A nanobody against the endoribonuclease YoeB

A phenylalanine in a surface loop is the landmark of this site on YoeB, an endoribonuclease from Ligilactobacillus. In the starting nanobody, side chains from the framework and all three CDR loops gather around its ring.

Target sequence: MKLNVTFTTNAWNQMTEVIRTDKRMAKQVIKLIDDTVRNPFSGLGKPEPLKMELQGFWSKRVDKKNRMVYRVTSEAIEIIAIKGHYE

Starting nanobody: QVQLQESGGGLVQAGGSLRLSCVASGRTFGLDNVVWFRQAPGKERKFVAAIIETRIWYAESVKGRFTISRDNAKNTVHLQMNSLKPEDTAVYYCHSWDLALNKAYWGKGTQVTVSS

Predicted structure:
Amino acid sequence: MKLNVTFTTNAWNQMTEVIRTDKRMAKQVIKLIDDTVRNPFSGLGKPEPLKMELQGFWSKRVDKKNRMVYRVTSEAIEIIAIKGHYE
Amino acid sequence: QVQLQESGGGLVQAGGSLRLSCVASGRTFGLDNVVWFRQAPGKERKFVAAIIETRIWYAESVKGRFTISRDNAKNTVHLQMNSLKPEDTAVYYCHSWDLALNKAYWGKGTQVTVSS
């Protein structure tokens, strides 16, 4: 059974903004999410576990400036951000 | 004070088997979320297998040969590795996290060497 995809309010607001203003980035984010449902710990975007205050979360690269930050549960990929860059 | 420790590595001939263990110690800490990675010399760390509560994933390169499982009574996650190949040679690390505490942990690694 495939994992559900959930967005936090922050991530959803970012996604709706990107859909309106940057079609290329929107397509890249959708492609990345589709891959992450199948490959939460591998695949596109060079997934990495995050450190410090985001321990337990993961990131995949959307582009040079932006990362998708998410966590994995037995039920879902929860997306908390698609813009910005955390180290 | 949670610590992860891997064990069960060693030298084995191609075609052989090894069983790795990842054990959590310290206060109360469950191994609900465990990912195994491996790293060969000079290469990036690579995903091997994961168990998230009841859900399991495998890297394509190990699917059908490796099996991940959890023993809650012993607070241990196992990686059973069958039909080992020289390309499985690496240091194997377990990684775990607790989302309630916003903390993640790594073990120190266990060496697996598969001779041809």
């Amino acid at each position: 059974m495939k994992l559900n995809v959930t967005f936090t309010t922050n991530a959803w607001n970012q996604m709706t903004e990107v859909i309106r203003t940057d079609k290329r980035m929107a397509k890249q984010v959708i492609k990345l999410i589709d891959d992450t449902v199948r490959n939460p710990f591998s695949g596109l975007g060079k997934p990495e576990p995050l450190k410090m205050e985001l321990q337990g979360f993961w990131s995949k690269r959307v582009d040079k400036k932006n990362r998708m930050v998410y966590r994995v549960t037995s039920e879902a990929i929860e997306i908390i951000a698609i813009k910005g860059h955390y180290e | 004070q949670v610590q992860l420790q891997e064990s069960g590595g060693g030298l084995v001939q191609a075609g052989g088997s090894l069983r790795l263990s990842c054990v959590a110690s310290g206060r109360t800490f469950g191994l609900d979320n465990v990912v195994w990675f491996r790293q060969a010399p000079g290469k990036e760390r690579k995903f091997v297998a994961a168990i998230i509560e009841t859900r399991i994933w495998y890297a394509e390169s190990v699917k059908g040969r490796f099996t991940i499982s959890r023993d809650n009574a012993k607070n241990t996650v196992h990686l059973q590795m069958n039909s080992l190949k020289p390309e499985d040679t690496a240091v194997y690390y377990c990684h775990s996290w607790d989302l309630a505490l916003n903390k993640a942990y790594w073990g120190k690694g266990t060496q697996v060497t598969v001779s041809s």

The structures and outcomes here are computed rather than measured, with each effect judged by comparing predicted interfaces. Numbering runs sequentially along each chain and follows no antibody scheme. Each step makes one or more swaps in the parent sequence, meaning the best binder design so far.

Step 1. For p.Ile56Thr, in CDR2, the model expects binding to rise, and the swap is kept. Neither side chain makes lasting contact with YoeB, but the binder's Ile52 now also meets target Val72 and Ser74. The benefit is probably indirect, through the way the loop settles.

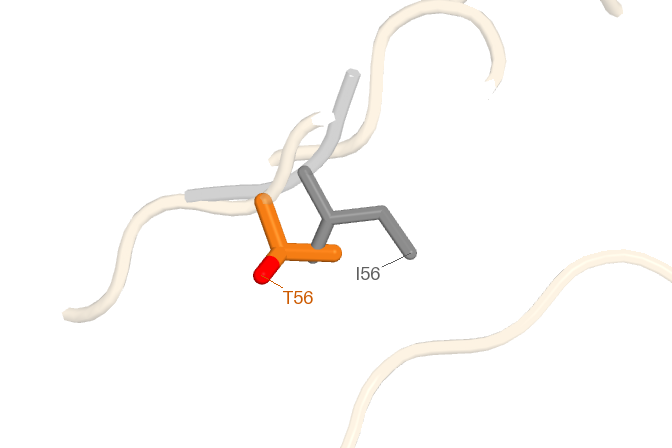
The p.Ile56Thr swap, with the old side chain gray and the new one orange; target residues, blue in close-ups, are too distant to appear here. In every panel, a dashed line is a polar contact in that particular model; the description keeps to bonds found in a majority of the models.

Step 2. With p.Trp57Tyr on the binder, predicted affinity drops far below that of the parent sequence. Both rings lie against target Pro40 and Phe41, but with tyrosine the binder's Ile52 loses target Val72, Thr73 and Ser74. The larger indole may help position CDR2, and it stays.

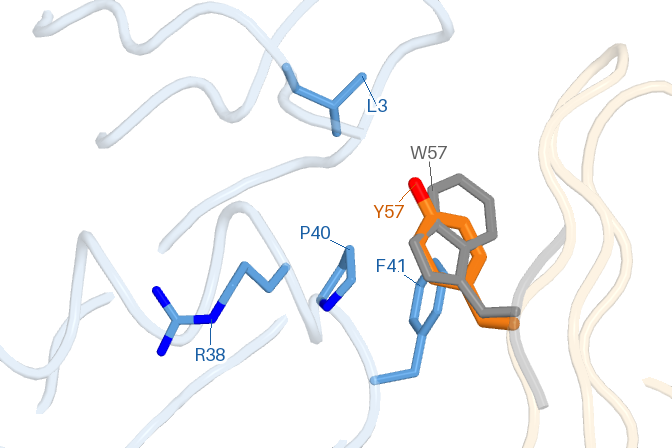
The p.Trp57Tyr swap beside target Leu3, Arg38, Pro40 and Phe41.

Step 3. The variant combining p.Arg55Trp and p.His95Ile, set against the parent sequence, is predicted to be a far weaker binder and is dropped. Arg55 in CDR2 ordinarily touches target Leu3 and hydrogen-bonds to the Ser74 backbone, while His95 in CDR3 rests on target Pro49. The variant cannot be placed reliably, and neither swap can be blamed alone.

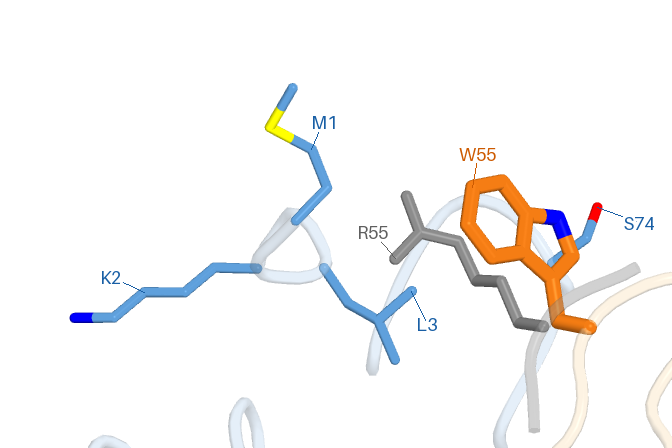
The p.Arg55Trp swap with target Met1, Lys2, Leu3 and Ser74.

Step 4. For p.Ile52Thr, the model expects binding to fall sharply, so isoleucine stays. It sits against target Phe41, Val72, Thr73 and Ser74, whereas the threonine variant has no dependable placement. A hydroxyl is probably costly to bury beside the phenyl ring.

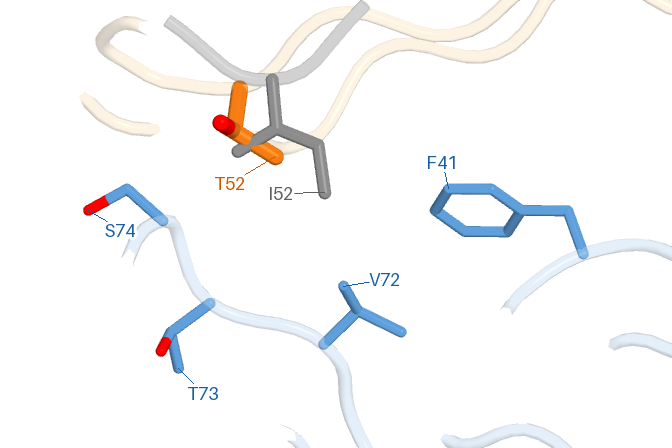
The p.Ile52Thr swap among target Phe41, Val72, Thr73 and Ser74.

Step 5. With p.Asn102Tyr in CDR3, predicted affinity roughly matches that of the parent sequence, which is retained. A hydrogen bond to the backbone of target Glu53 gives way to ring packing against target Phe57, apparently an even trade.

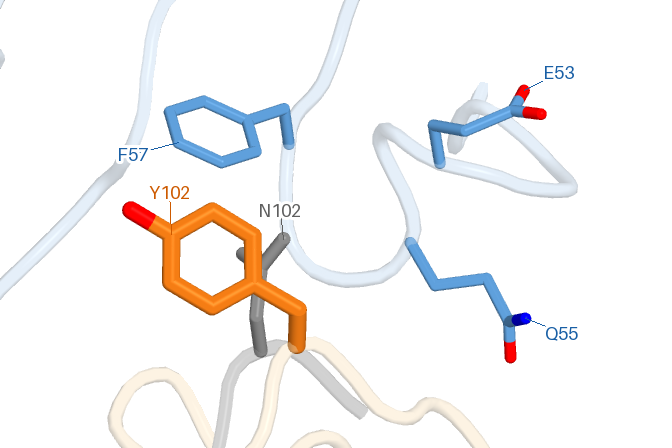
The p.Asn102Tyr swap near target Glu53, Gln55 and Phe57.

Step 6. The p.Ile52Ser variant is modelled as a much weaker binder than the parent sequence and is discarded. Where isoleucine bridges target Phe41 and the stretch from Val72 to Ser74, serine leaves the docking uncertain. As with threonine, the likely problem is a polar group replacing hydrocarbon.

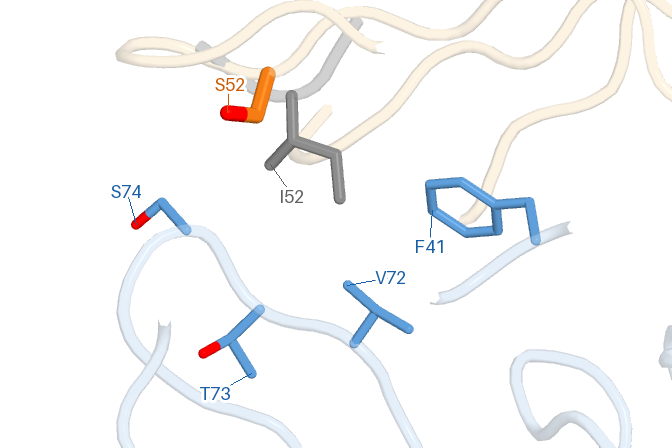
The p.Ile52Ser swap among target Phe41, Val72, Thr73 and Ser74.

Step 7. For p.Ala50Met together with p.His95Ile, the model expects binding to fall steeply, and neither is kept. In the parent sequence, Ala50 touches target Phe41 and His95 touches target Pro49; the variant gives no trustworthy arrangement. Methionine might crowd the phenylalanine, but p.His95Ile, shared with step 3, could also account for the loss.

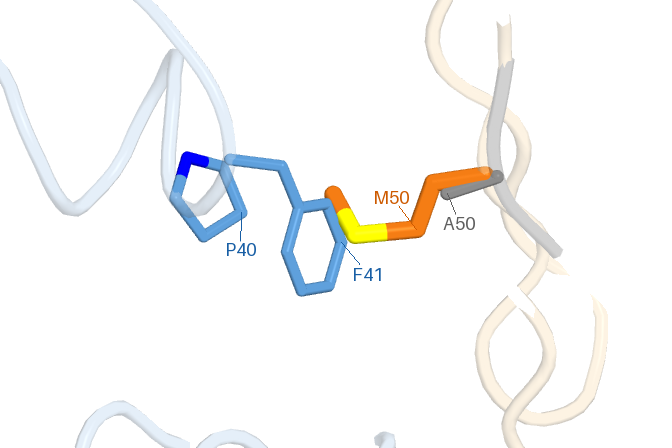
The p.Ala50Met swap laid onto the earlier design's pose, with target Pro40 and Phe41.

Step 8. With p.Trp97Glu and p.Asn102Tyr in CDR3, predicted affinity increases, and both enter the parent sequence. Trp97 lies against target Phe41, Gly56 and Trp58; glutamate gives up Phe41, keeps Gly56 and hydrogen-bonds to Trp58. Tyr102 loses asparagine's bond to the target Glu53 backbone, but leans on target Phe57 and Arg71 and hydrogen-bonds to the latter. Elsewhere, binder Asn33 bonds to the target Val72 backbone, and binder Leu99 touches target Thr73 and bonds through its own backbone to Arg71. Binder Arg55 loses its bond to target Ser74. Since tyrosine alone is neutral, the gain seems to need the glutamate, either by itself or in partnership.

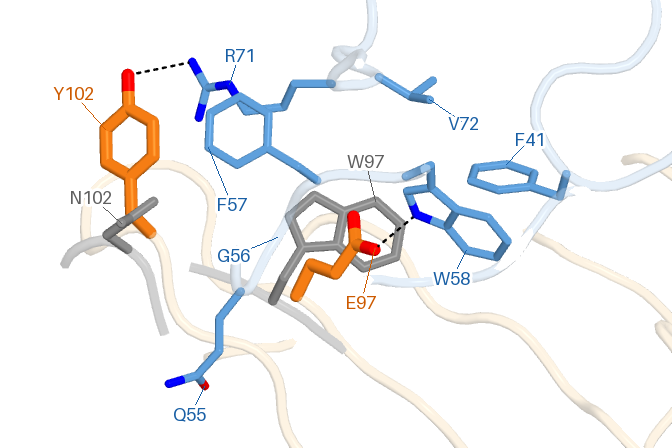
The p.Trp97Glu and p.Asn102Tyr swaps with target Phe41, Gly56, Phe57, Trp58 and Arg71.

Step 9. The p.Ile52Val variant, set against the parent sequence, is a stronger predicted binder and is carried forward. Valine keeps target Phe41 and Ser74 while releasing Val72 and Thr73, and binder Arg55 regains its hydrogen bond to the Ser74 backbone. Valine is about the size of threonine, which suggests that polarity matters more than lost bulk in step 4.

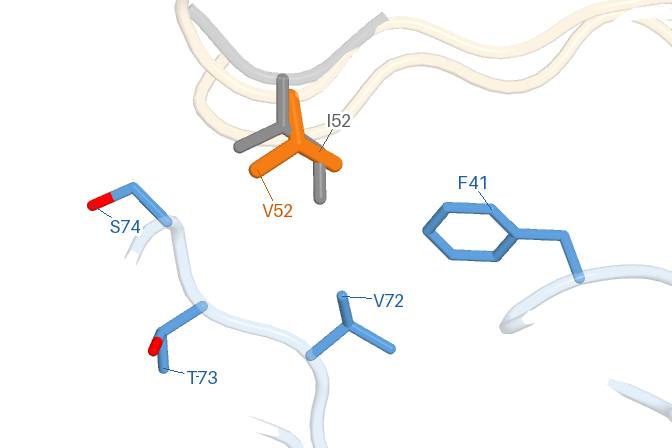
The p.Ile52Val swap among target Phe41, Val72, Thr73 and Ser74.

Step 10. For p.Leu99Phe, in CDR3, the model expects binding to fall, and leucine stays. The ring still meets target Arg71 and Thr73, but the backbone hydrogen bond to Arg71 disappears, as does the packing of binder Tyr102 against that arginine. The added bulk probably disturbs this cluster.

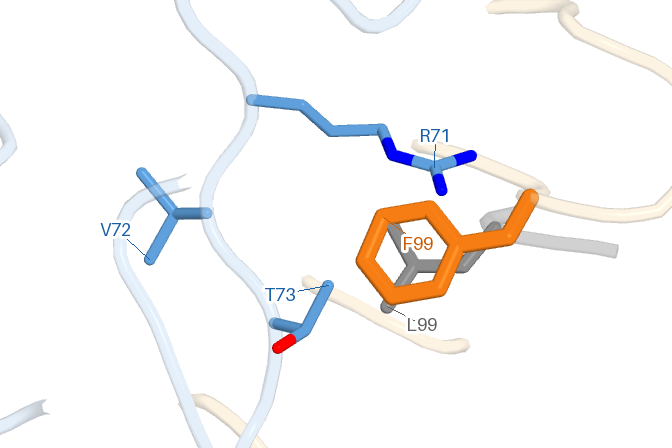
The p.Leu99Phe swap beside target Arg71, Val72 and Thr73.

Step 11. With p.His95Trp on the binder, computed affinity decreases greatly, so histidine remains. The indole keeps target Pro49 and reaches Trp58, and binder Glu97 gains a salt bridge to target Arg71. However, Trp58 loses both its contact with binder Val35 and its hydrogen bond to Glu97. The large ring appears to displace more useful partners.

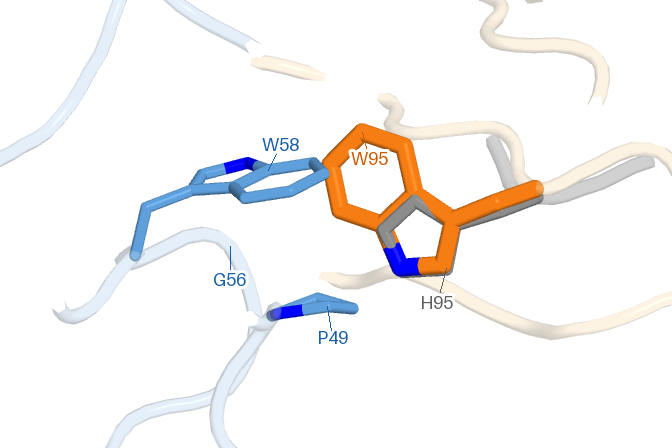
The p.His95Trp swap with target Pro49, Gly56 and Trp58.

Step 12. The p.Glu97His variant is predicted to bind far more weakly than the parent sequence and is set aside. Histidine still touches target Gly56 but lacks the hydrogen bond to Trp58. Binder Asn33 and Arg55 also lose their bonds to the target backbone at Val72 and Ser74, and a new salt bridge from binder Glu44 to target Lys46 does not compensate. A carboxylate is plausibly the better acceptor for the indole NH of Trp58.

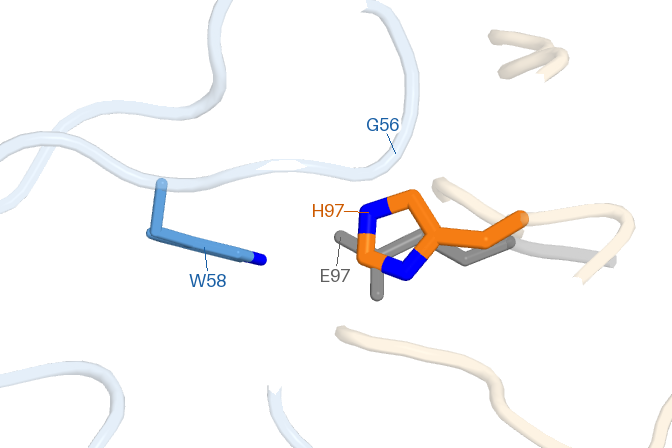
The p.Glu97His swap beside target Gly56 and Trp58.

Step 13. For p.Leu99Asp, the model expects binding to fall a long way, and the swap is rejected. Aspartate forms a salt bridge with target Arg71, and binder Glu97 gains packing against target Trp58. Gone are leucine's packing against Arg71 and Thr73, its backbone bond to Arg71, and the bond from binder Arg55 to target Ser74. Charge pairing seems a poor substitute for a close nonpolar fit here.

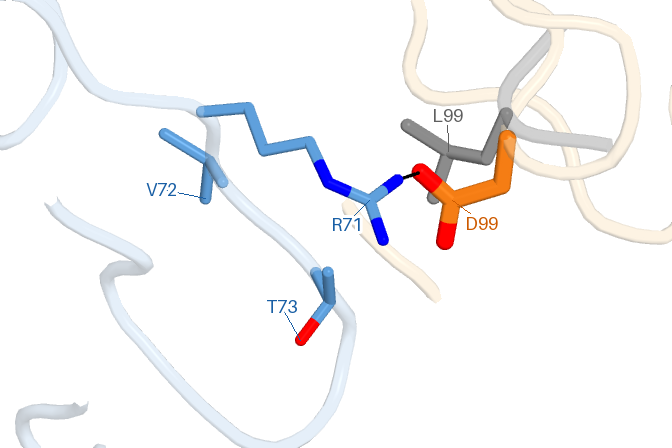
The p.Leu99Asp swap beside target Arg71, Val72 and Thr73.

Step 14. With p.Tyr102Arg, predicted affinity is about level with that of the parent sequence, which keeps its tyrosine. Arginine only grazes target Gln55, Phe57 and Arg71, giving up the ring's packing and its hydrogen bond to Arg71. Taken with step 5, this suggests that contacts at this position contribute little.

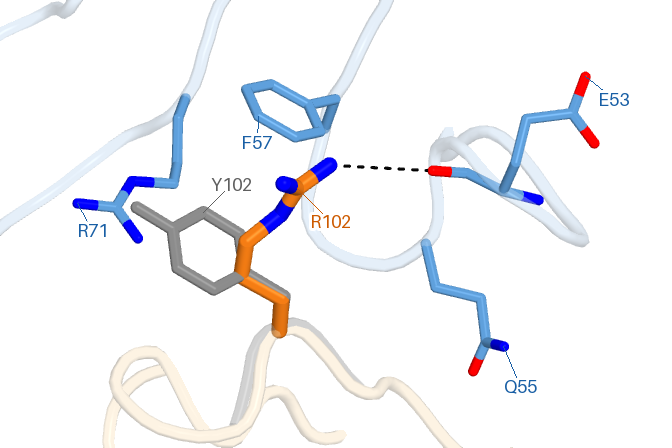
The p.Tyr102Arg swap near target Glu53, Gln55, Phe57 and Arg71.

Step 15. The p.Ala104Met variant, in CDR3, is modelled as a far weaker binder than the parent sequence and is not kept. Methionine preserves alanine's packing and backbone hydrogen bond with target Gln55 and also reaches Leu50 and Lys51, while binder Glu97 comes off target Gly56. The longer chain may shift the loop, though the contacts hardly explain so large a loss.

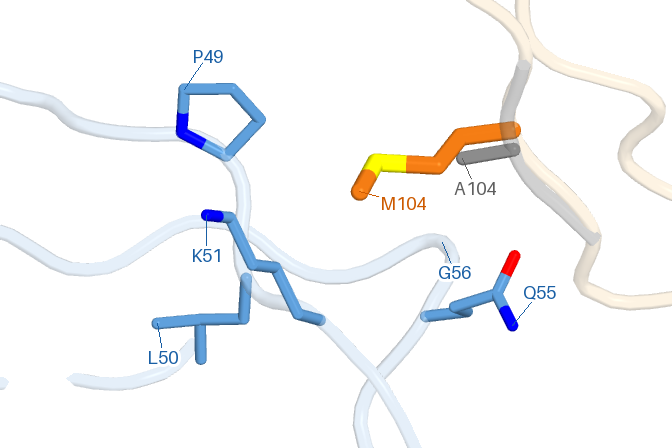
The p.Ala104Met swap with target Pro49, Leu50, Lys51, Gln55 and Gly56.

Step 16. For p.Glu53Asp, in the binder's CDR2, the model expects binding to hold about steady, and the parent sequence stands. The shorter acid still touches target Ser74 but no longer hydrogen-bonds to it, while binder Val52 picks up target Thr73. These small changes may cancel.

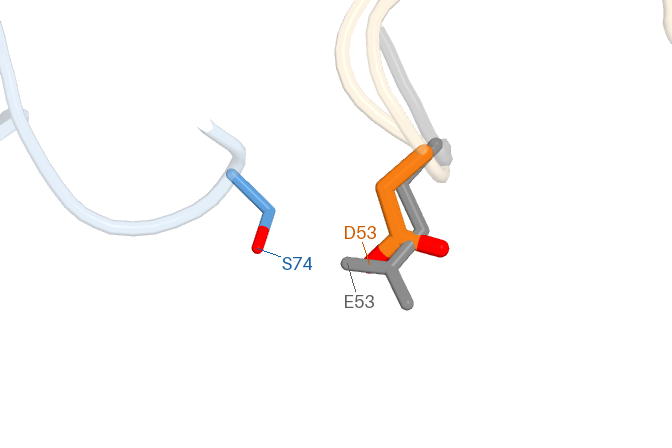
The p.Glu53Asp swap beside target Ser74.

The best design is the one from step 9, carrying p.Ile52Val, p.Ile56Thr, p.Trp97Glu and p.Asn102Tyr. It is predicted to bind far better than the starting nanobody, and its interface is modelled with confidence.

Final nanobody: QVQLQESGGGLVQAGGSLRLSCVASGRTFGLDNVVWFRQAPGKERKFVAAIVETRTWYAESVKGRFTISRDNAKNTVHLQMNSLKPEDTAVYYCHSEDLALYKAYWGKGTQVTVSS

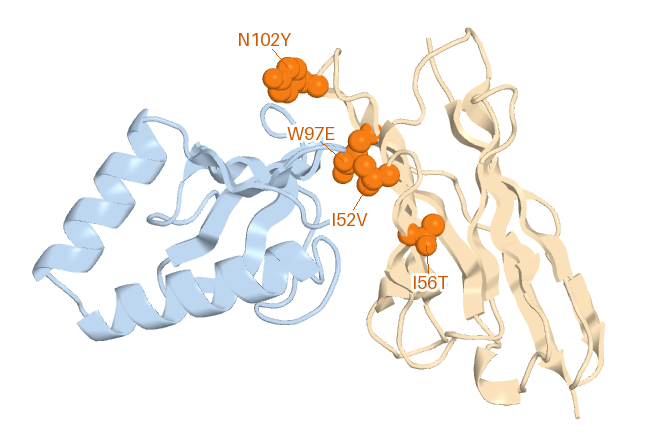
The whole final complex, with YoeB pale blue, the nanobody pale orange and the side chains that differ from the start as orange spheres.

Against this face of YoeB, the predictions favor a nonpolar cradle for target Phe41, built from binder Val35, Phe47, Ala50, Val52 and Trp57. Position 52 does best with a compact hydrophobic side chain, position 57 prefers tryptophan to tyrosine, and threonine at 56 seems to help indirectly. Binder Arg55 ties the edge of this patch to the target backbone at Met1 and Ser74.

In CDR3, the favored arrangement is histidine at 95 against target Pro49, glutamate at 97 hydrogen-bonded to target Trp58, leucine at 99 against target Arg71 and Thr73, and a small alanine at 104 beside target Gln55. Binder position 102 tolerates quite different side chains, and position 53 in CDR2 accepts either acid. The predictions argue against small polar residues at 52, histidine at 97, phenylalanine or aspartate at 99, and extra bulk at 95 or 104, even where the swap brings new contacts.